# Editing a helical minibinder against PM1958

Let's begin with the surface our binder covers. It belongs to the UPF0306 protein PM1958 from Pasteurella multocida, and it brings together strands, loops and stretches of helix. Aromatic and aliphatic side chains lie here alongside histidines, glutamines and other polar residues.

Here is the target: MHKRVVDFIKKQYLFTLACTENNLPWANAFYYVFDEKENRLIYITGDQTHHAKVLRNNSRVAGTIFVPTKFVPSLQGVQFTGRSSQLFSTQAEQARALYKTEYSHHLIDQLTVWQVELEYVRLVDNSLGLFSTIEWRKGQVVEETDHYA

And here is the starting minibinder, 78 residues long: SFEDDYEEKLEAFIEELREIFKGYDIEGFKNADEFIKVVSETEEFKEFFNRFMDQFGDPLLFFKLADAMEELFDELKS

Computed backbone of the complex, before any changes:
Amino acid sequence: MHKRVVDFIKKQYLFTLACTENNLPWANAFYYVFDEKENRLIYITGDQTHHAKVLRNNSRVAGTIFVPTKFVPSLQGVQFTGRSSQLFSTQAEQARALYKTEYSHHLIDQLTVWQVELEYVRLVDNSLGLFSTIEWRKGQVVEETDHYA
Amino acid sequence: SFEDDYEEKLEAFIEELREIFKGYDIEGFKNADEFIKVVSETEEFKEFFNRFMDQFGDPLLFFKLADAMEELFDELKS
């Protein structure tokens, strides 16, 4: 993943995550931690929430990470797609430990740990020019051809 | 209005949390961490928490709930 995309995602802390069941969309905001090694977003939630029930039946998600601003030339944001799933056992405890590097709260230990495995990411950064976008796709190994893949 | 309904529902959840905590011997716990670990494992709290998350679904309120639990423990222990 391009360093500018990585740096943006690591700097933010809140995403909107959209899920769907039978063409009915649902969306929530979550505090996240970016796991750069695995290209995933880690979040915490209750396992009996509506979004948890939806995600167990359909893991496909989309979402956004935007810096709130009314000043359009400074607009920066990420759009992404991927798969979200609950983690268990050792994988959950490893992800929880990573989450706890950014958030310190007692409830984190009592809640279920979830991930978003990123499949597509698009950074929009108007501070680099109005048409400045950088994309990443899972399985992409070369950035040298970014104006034609 | 939407804002009035939101604040009223949030206040109702905080009052429910207070009633849950009053069911415990707060003086028997050294600190909020030990109490929160015990109460958060109960079915009563888990049911409350899932309803809270479904009603609000706002990650800002998640950390505010967590802070409220610590403040409520301190209030009830004093």
């Amino acid at each position: 993943m391009h360093k500018r995309v990585v740096d943006f995602i690591k700097k933010q802390y809140l995403f909107t995550l959209a899920c769907t069941e039978n063409n009915l969309p649902w969306a929530n905001a979550f505090y996240y931690v970016f796991d750069e090694k695995e290209n995933r977003l880690i979040y915490i939630t209750g396992d009996q929430t509506h979004h948890a029930k939806v995600l167990r039946n359909n893991s496909r998600v989309a979402g956004t990470i935007f810096v709130p601003t009314k000043f359009v030339p400074s607009l920066q944001g990420v759009q992404f797609t991927g798969r979200s799933s609950q983690l268990f056992s050792t994988q959950a405890e490893q992800a929880r430990a990573l989450y706890k590097t950014e958030y310190s709260h007692h409830l984190i230990d009592q809640l279920t740990v979830w991930q978003v495995e990123l499949e597509y990411v698009r950074l929009v950064d108007n501070s680099l020019g109005l048409f400045s976008t950088i994309e990443w796709r899972k399985g992409q190994v070369v950035e040298e051809t970014d104006h034609y893949a | 209005s939407f804002e009035d309904d939101y604040e009223e529902k949030l206040e109702a959840f905080i009052e429910e949390l207070r009633e849950i905590f009053k069911g415990y011997d707060i003086e028997g716990f050294k600190n909020a961490d030990e109490f929160i670990k015990v109460v958060s494992e109960t079915e009563e709290f888990k049911e409350f928490f899932n309803r809270f998350m479904d009603q609000f679904g706002d990650p800002l309120l998640f950390f505010k709930l967590a802070d409220a639990m610590e403040e409520l423990f301190d209030e009830l222990k004093s």

All the structures and binding outcomes are computed, and none has been measured in the laboratory. A script chooses the edits, always in the binder, and each variant is built from the running best and compared with it.

## S40V + P59M

We first give S40 in helix 2 a valine and P59 in helix 4 a methionine. The model cannot place the starting design reliably on the target, so we don't know what either old residue touches. Predicted binding is weaker. The variant's placement is uncertain too, leaving no contacts to explain why.

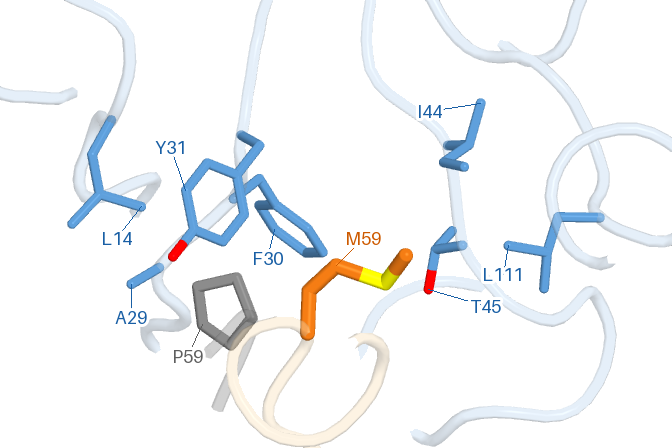
P59M is shown with the old side chain gray, the new one orange, and target residues including F30, Y31 and I44 blue. Here and below, any dashes link polar atoms that lie close in one sampled model; the description keeps to bonds found in a majority of the models.

## N50S + D54S

Back on the starting design, two polar residues of helix 3, their partners unknown, shrink to serine. This variant is about as likely to bind, by the model. It finds no settled position, and we drop both edits.

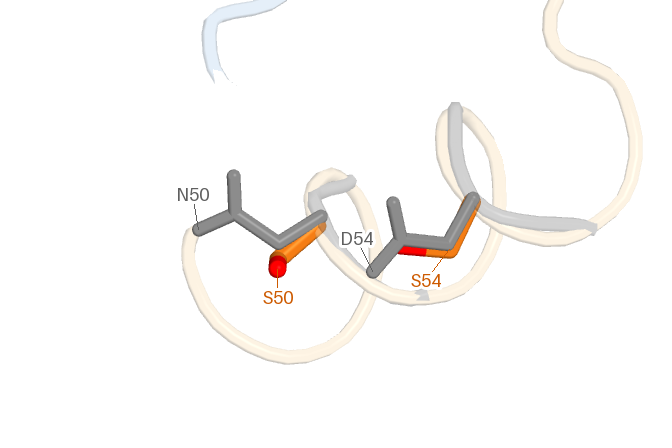
N50S + D54S appears with the old binder overlaid on the new placement and no target residue near enough to draw.

## S40L + E41N + F62Y + F63E

Now helix 2 gains a leucine and loses a charge, while neighboring phenylalanines in helix 4 become tyrosine and glutamate. Again we have no old contacts to consult. Predicted binding is essentially unchanged, and the docking remains unresolved.

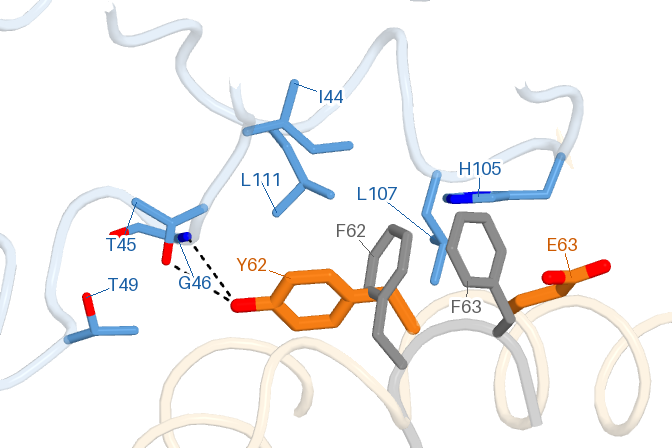
F62Y + F63E is drawn with target residues including I44, T45, L107 and L111.

## S40Y + F49L

Here an aromatic ring arrives in helix 2 and another leaves helix 3, both at sites without known partners. By the model, the result is less likely to bind. Without a dependable complex, we can't say which edit is responsible.

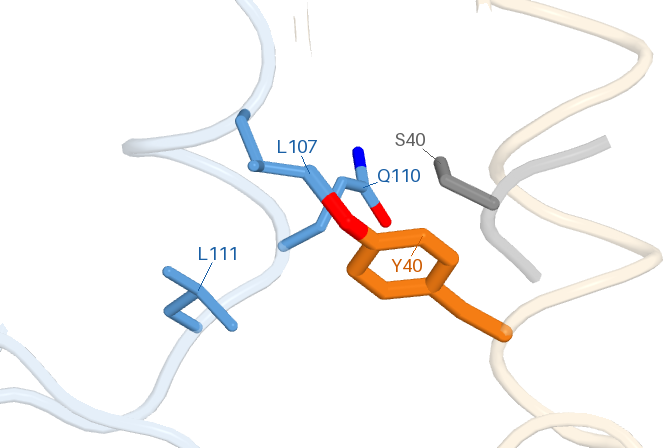
S40Y is shown with target L107, Q110 and L111.

## D33F + F63Y

This pair swaps an acid in helix 2 for phenylalanine and adds a hydroxyl to F63 in helix 4. What the originals touch is unknown. Predicted binding weakens, and the structure is too uncertain to offer a reason.

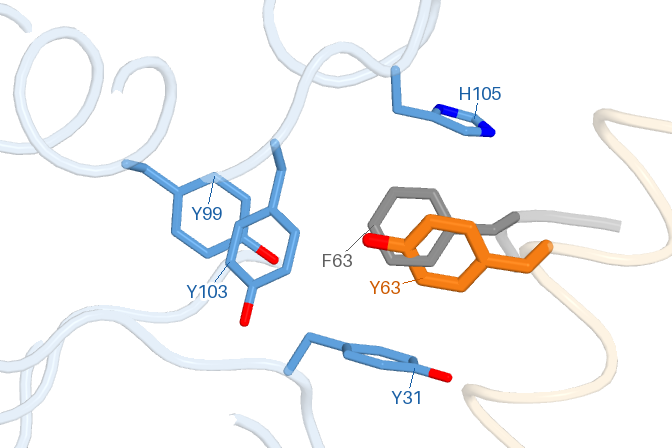
F63Y appears with target Y31, Y99, Y103 and H105.

## D33H + D54L + G57Y + L60V

Still without contacts to guide us, we replace aspartates in helices 2 and 3, turn a loop glycine into tyrosine, and shorten a leucine in helix 4. The model rates this variant less likely to bind. It has no reliable placement, so the cause stays open.

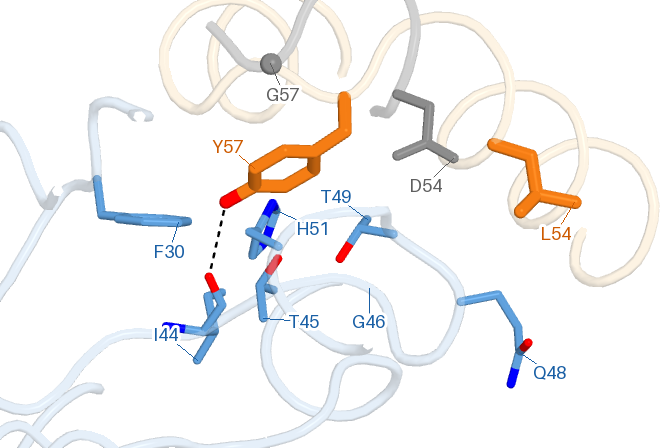
G57Y + D54L is drawn with target residues including F30, Q48, T49 and H51.

## F49T

In helix 3, F49, whose partners are undefined, becomes a small, polar threonine. Predicted binding is slightly weaker. Losing hydrophobic bulk may matter, though no trustworthy contacts back that up. The starting design remains the running best.

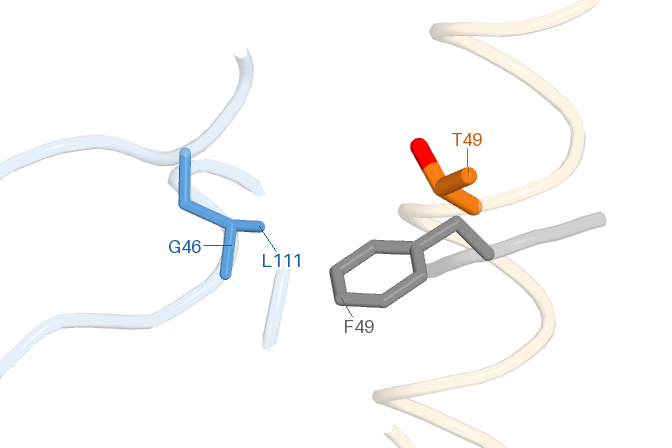
F49T is shown with target G46 and L111.

## F62L

Next, F62 in helix 4, also without known contacts, becomes leucine. This variant is more likely to bind, by the model, and becomes the running best.

We now have an interface we can read, with binder L62 resting against target L107 and L111. Since the edit comes alone, it gets the credit. Leucine keeps the position hydrophobic, and its smaller, branched shape probably fits these target leucines better than a rigid ring does.

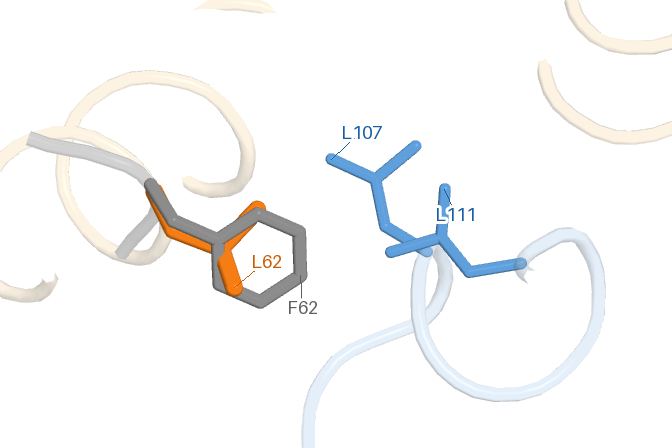
F62L appears with target L107 and L111.

## D33S + N50L + M53S + E70H

With L62 carried forward, we edit helices 2, 3 and 4. Binder D33 hydrogen-bonds to target H106, and N50 lies against target Q48. Binder M53 grazes target T45 and T49, while E70 just reaches target H106.

Predicted binding is weaker, and the binder loses its defined placement. Removing the D33 hydrogen bond could contribute, but the four edits can't be separated. We keep none.

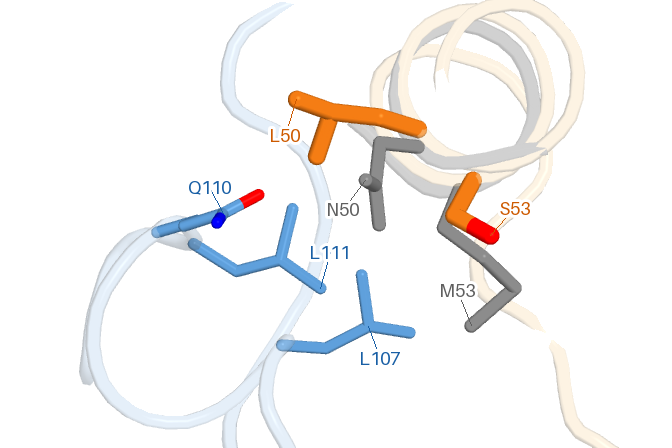
N50L + M53S is drawn with target L107, Q110 and L111, the old binder overlaid on the new placement.

## F49L + A66M

In the running best, F49 in helix 3 touches target G46 and L111, and A66 in helix 4 touches target H105 and L107. We make the first smaller and the second longer. Predicted binding is far stronger, and both edits go forward.

The binder shifts, and its L49 now meets target L107 and L111. Binder M66 keeps alanine's partners, reaches target I108, and hydrogen-bonds through its backbone to target H105. Elsewhere, binder I36, K37 and M53 gain contacts while D33, S40 and N50 lose some. A plausible reading is that flexible, nonpolar side chains fill this hydrophobic patch more fully. Neither edit is isolated, though, and F49L has already appeared in a variant with weaker predicted binding.

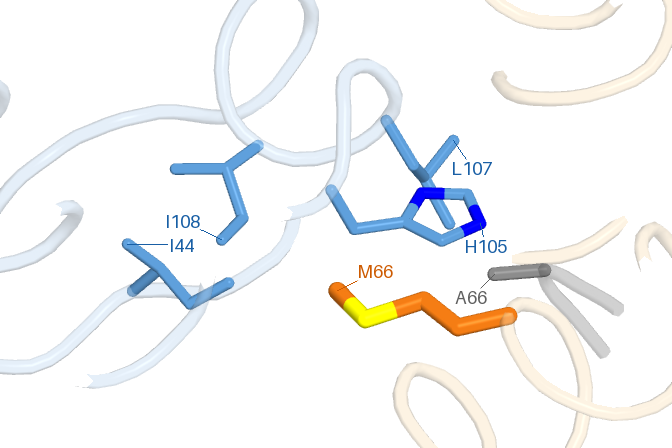
A66M is shown with target I44, H105, L107 and I108.

## S40V + M53E

Binder S40 in helix 2 only brushes target H106 and Q110, while M53 in helix 3 lies on target G46 and T49. They become valine and glutamate. By the model, this variant is far less likely to bind, so we set it aside.

Binder V40 contacts target Q110, and E53 hydrogen-bonds to target T45 and the backbone of G46 while pressing against T49 and H51. But the binder moves, and its P59 loses target N28 and F30. Those new bonds may not repay the lost packing and the cost of partly burying a charge.

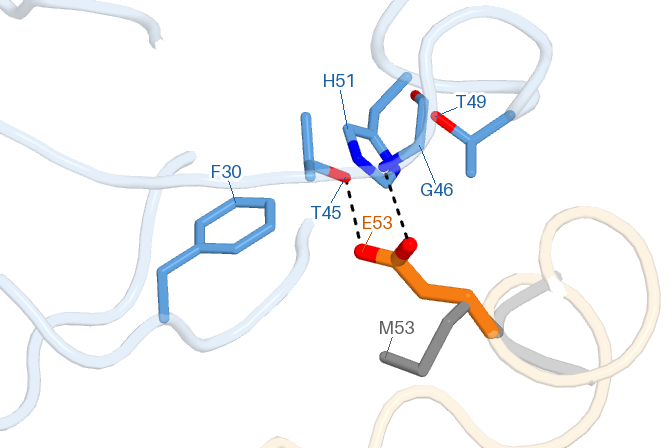
M53E appears with target F30, T45, G46, T49 and H51, the old binder overlaid on the new placement.

## E27S + S40V + N50K + M53E

The same two edits now come with E27S in a loop and N50K in helix 3. Binder S40 and M53 start with the contacts we just saw, and neither E27 nor N50 consistently touches the target. Predicted binding is stronger, and all four edits join the running best.

Binder V40 rests on target H106, and its backbone hydrogen-bonds to target Q110. Binder E53 simply touches target G46. Elsewhere, E41 gains a hydrogen bond to target Q110, and F63 meets target I44. Notice that S27 and K50 make no lasting target contact, yet they alone distinguish this variant from the previous one. They may act indirectly, perhaps by reducing the binder's negative charge, or through K50 balancing E53 about a helical turn away.

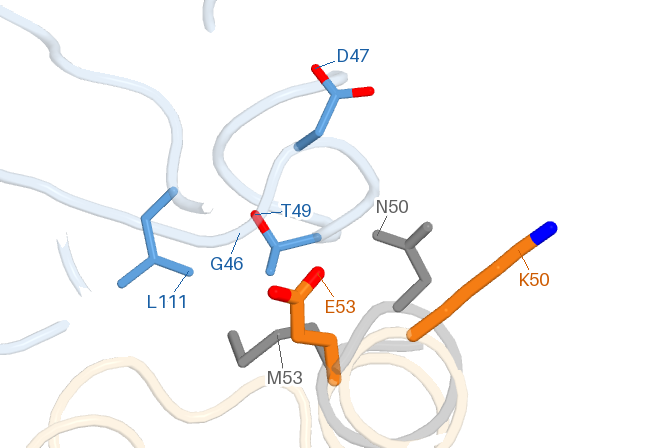
M53E + N50K is drawn with target G46, D47, T49 and L111.

## I14L + I36N

Two isoleucines change here. I14 in helix 1 has no regular target partner, and I36 in helix 2 leans on target H105. The model finds the variant more likely to bind, and we keep both edits.

Binder N36 hydrogen-bonds to target H105 and touches both that histidine and H106. Binder E70 also gains a hydrogen bond to target H105, while the M66 backbone loses its own. An amide probably suits these polar rings better than a hydrocarbon does, although I14L could contribute within the binder.

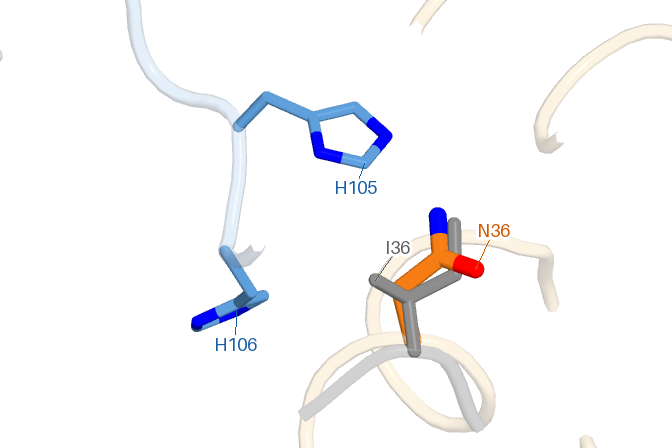
I36N is shown with target H105 and H106.

## K37Q + L62Y

Binder K37 in helix 2 lies against target H106, and L62 in helix 4 now sits against target T45 and L111. With glutamine and tyrosine in their places, predicted binding is weaker, and the running best stands.

Both positions keep those partners, and Y62 adds a hydrogen bond to the backbone of target G46. Binder E53 bonds to the backbone of target D47 and Q48, but also approaches the negative charge of D47. That repulsion, or a ring's poorer fit at position 62, may outweigh the added bonds.

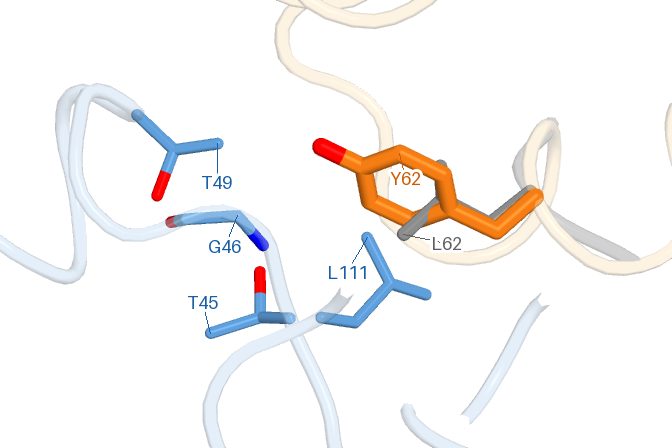
L62Y appears with target T45, G46, T49 and L111.

## E8R

This edit reverses a charge in helix 1, where E8 has no sustained contact with the target. Predicted binding stays about level. The arginine finds no steady partner either, which probably explains the indifference, and we retain E8.

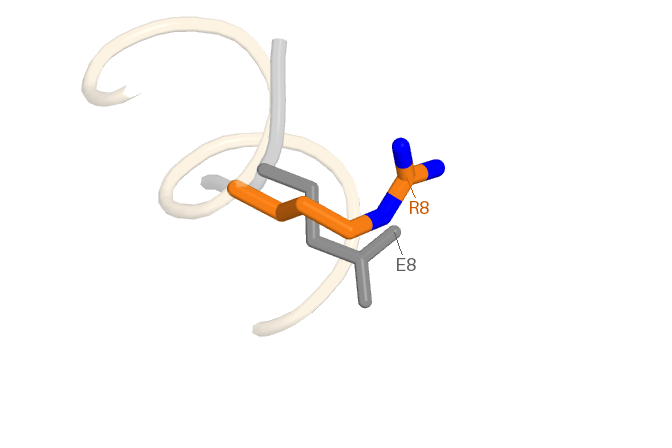
E8R is shown with no target residue close enough to draw.

## N36H + M66L

Binder N36 in helix 2 hydrogen-bonds to target H105 and touches H106, while M66 in helix 4 spans target H105, L107 and I108. We substitute histidine and leucine. This variant is far less likely to bind, by the model, and neither edit stays.

Binder H36 preserves the hydrogen bond but loses target H106, and L66 no longer reaches target I108. Binder E70 lets go of target H105, and V40 of target Q110. New contacts from binder E53, D54 and M69 evidently don't compensate. Leucine's shorter reach and a disturbed arrangement around the target histidines are both plausible causes.

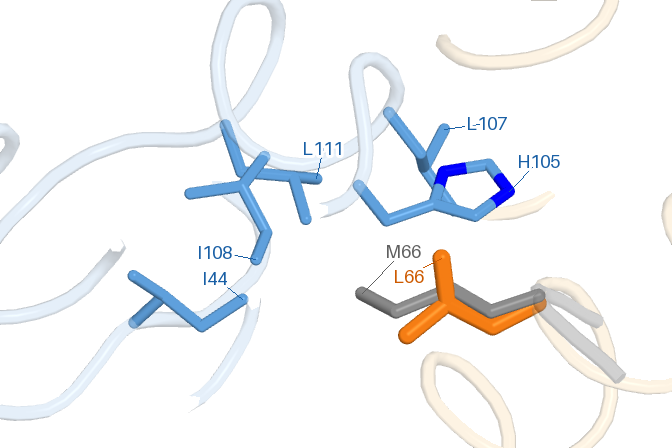
M66L is drawn with target I44, H105, L107, I108 and L111.

## E27S + S40V + N50K + M53E + I14L + I36N + F49L + A66M + F62L

These retained edits make up the overall best design. Its predicted binding is far stronger than the starting design's, and the model is confident of its interface.

Here is its sequence: SFEDDYEEKLEAFLEELREIFKGYDISGFKNADEFNKVVVETEEFKEFLKRFEDQFGDPLLLFKLMDAMEELFDELKS

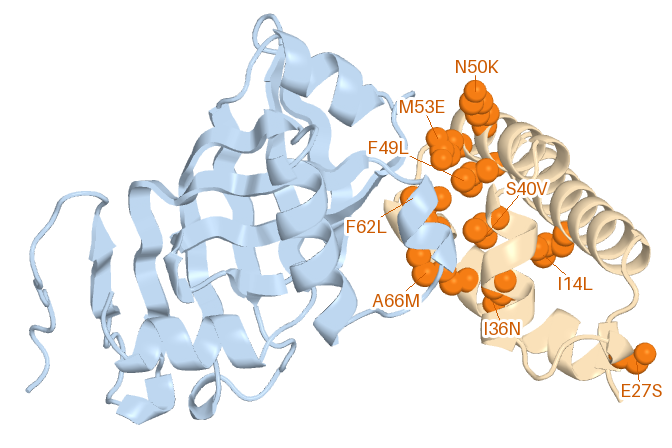
The whole final complex shows the target in pale blue and the binder in pale orange, with side chains that differ from the start as orange spheres.

So what does this target want? The predictions favor a hydrophobic center over target L107, I108 and L111, supplied by leucines at binder positions 49 and 62 and a long methionine at 66. Of these, only L62 is supported by a single edit. Alongside them, binder P59, L60 and F63 cover the target's strands, with F63 among target Y31, I44, Y99 and Y103.

Around the target histidines, the predictions favor polar partners: binder N36 and E70 for H105, and binder D33 for H106. Nearby, binder V40 and E41 engage target Q110.

They argue against an aromatic ring at binder position 62, against shortening M66 while enlarging N36, and against pushing E53 deep into the interface or toward target D47. That glutamate is favored only in company with E27S + N50K. In these models, an added hydrogen bond is a poor bargain when it comes with lost packing or a clash of charges.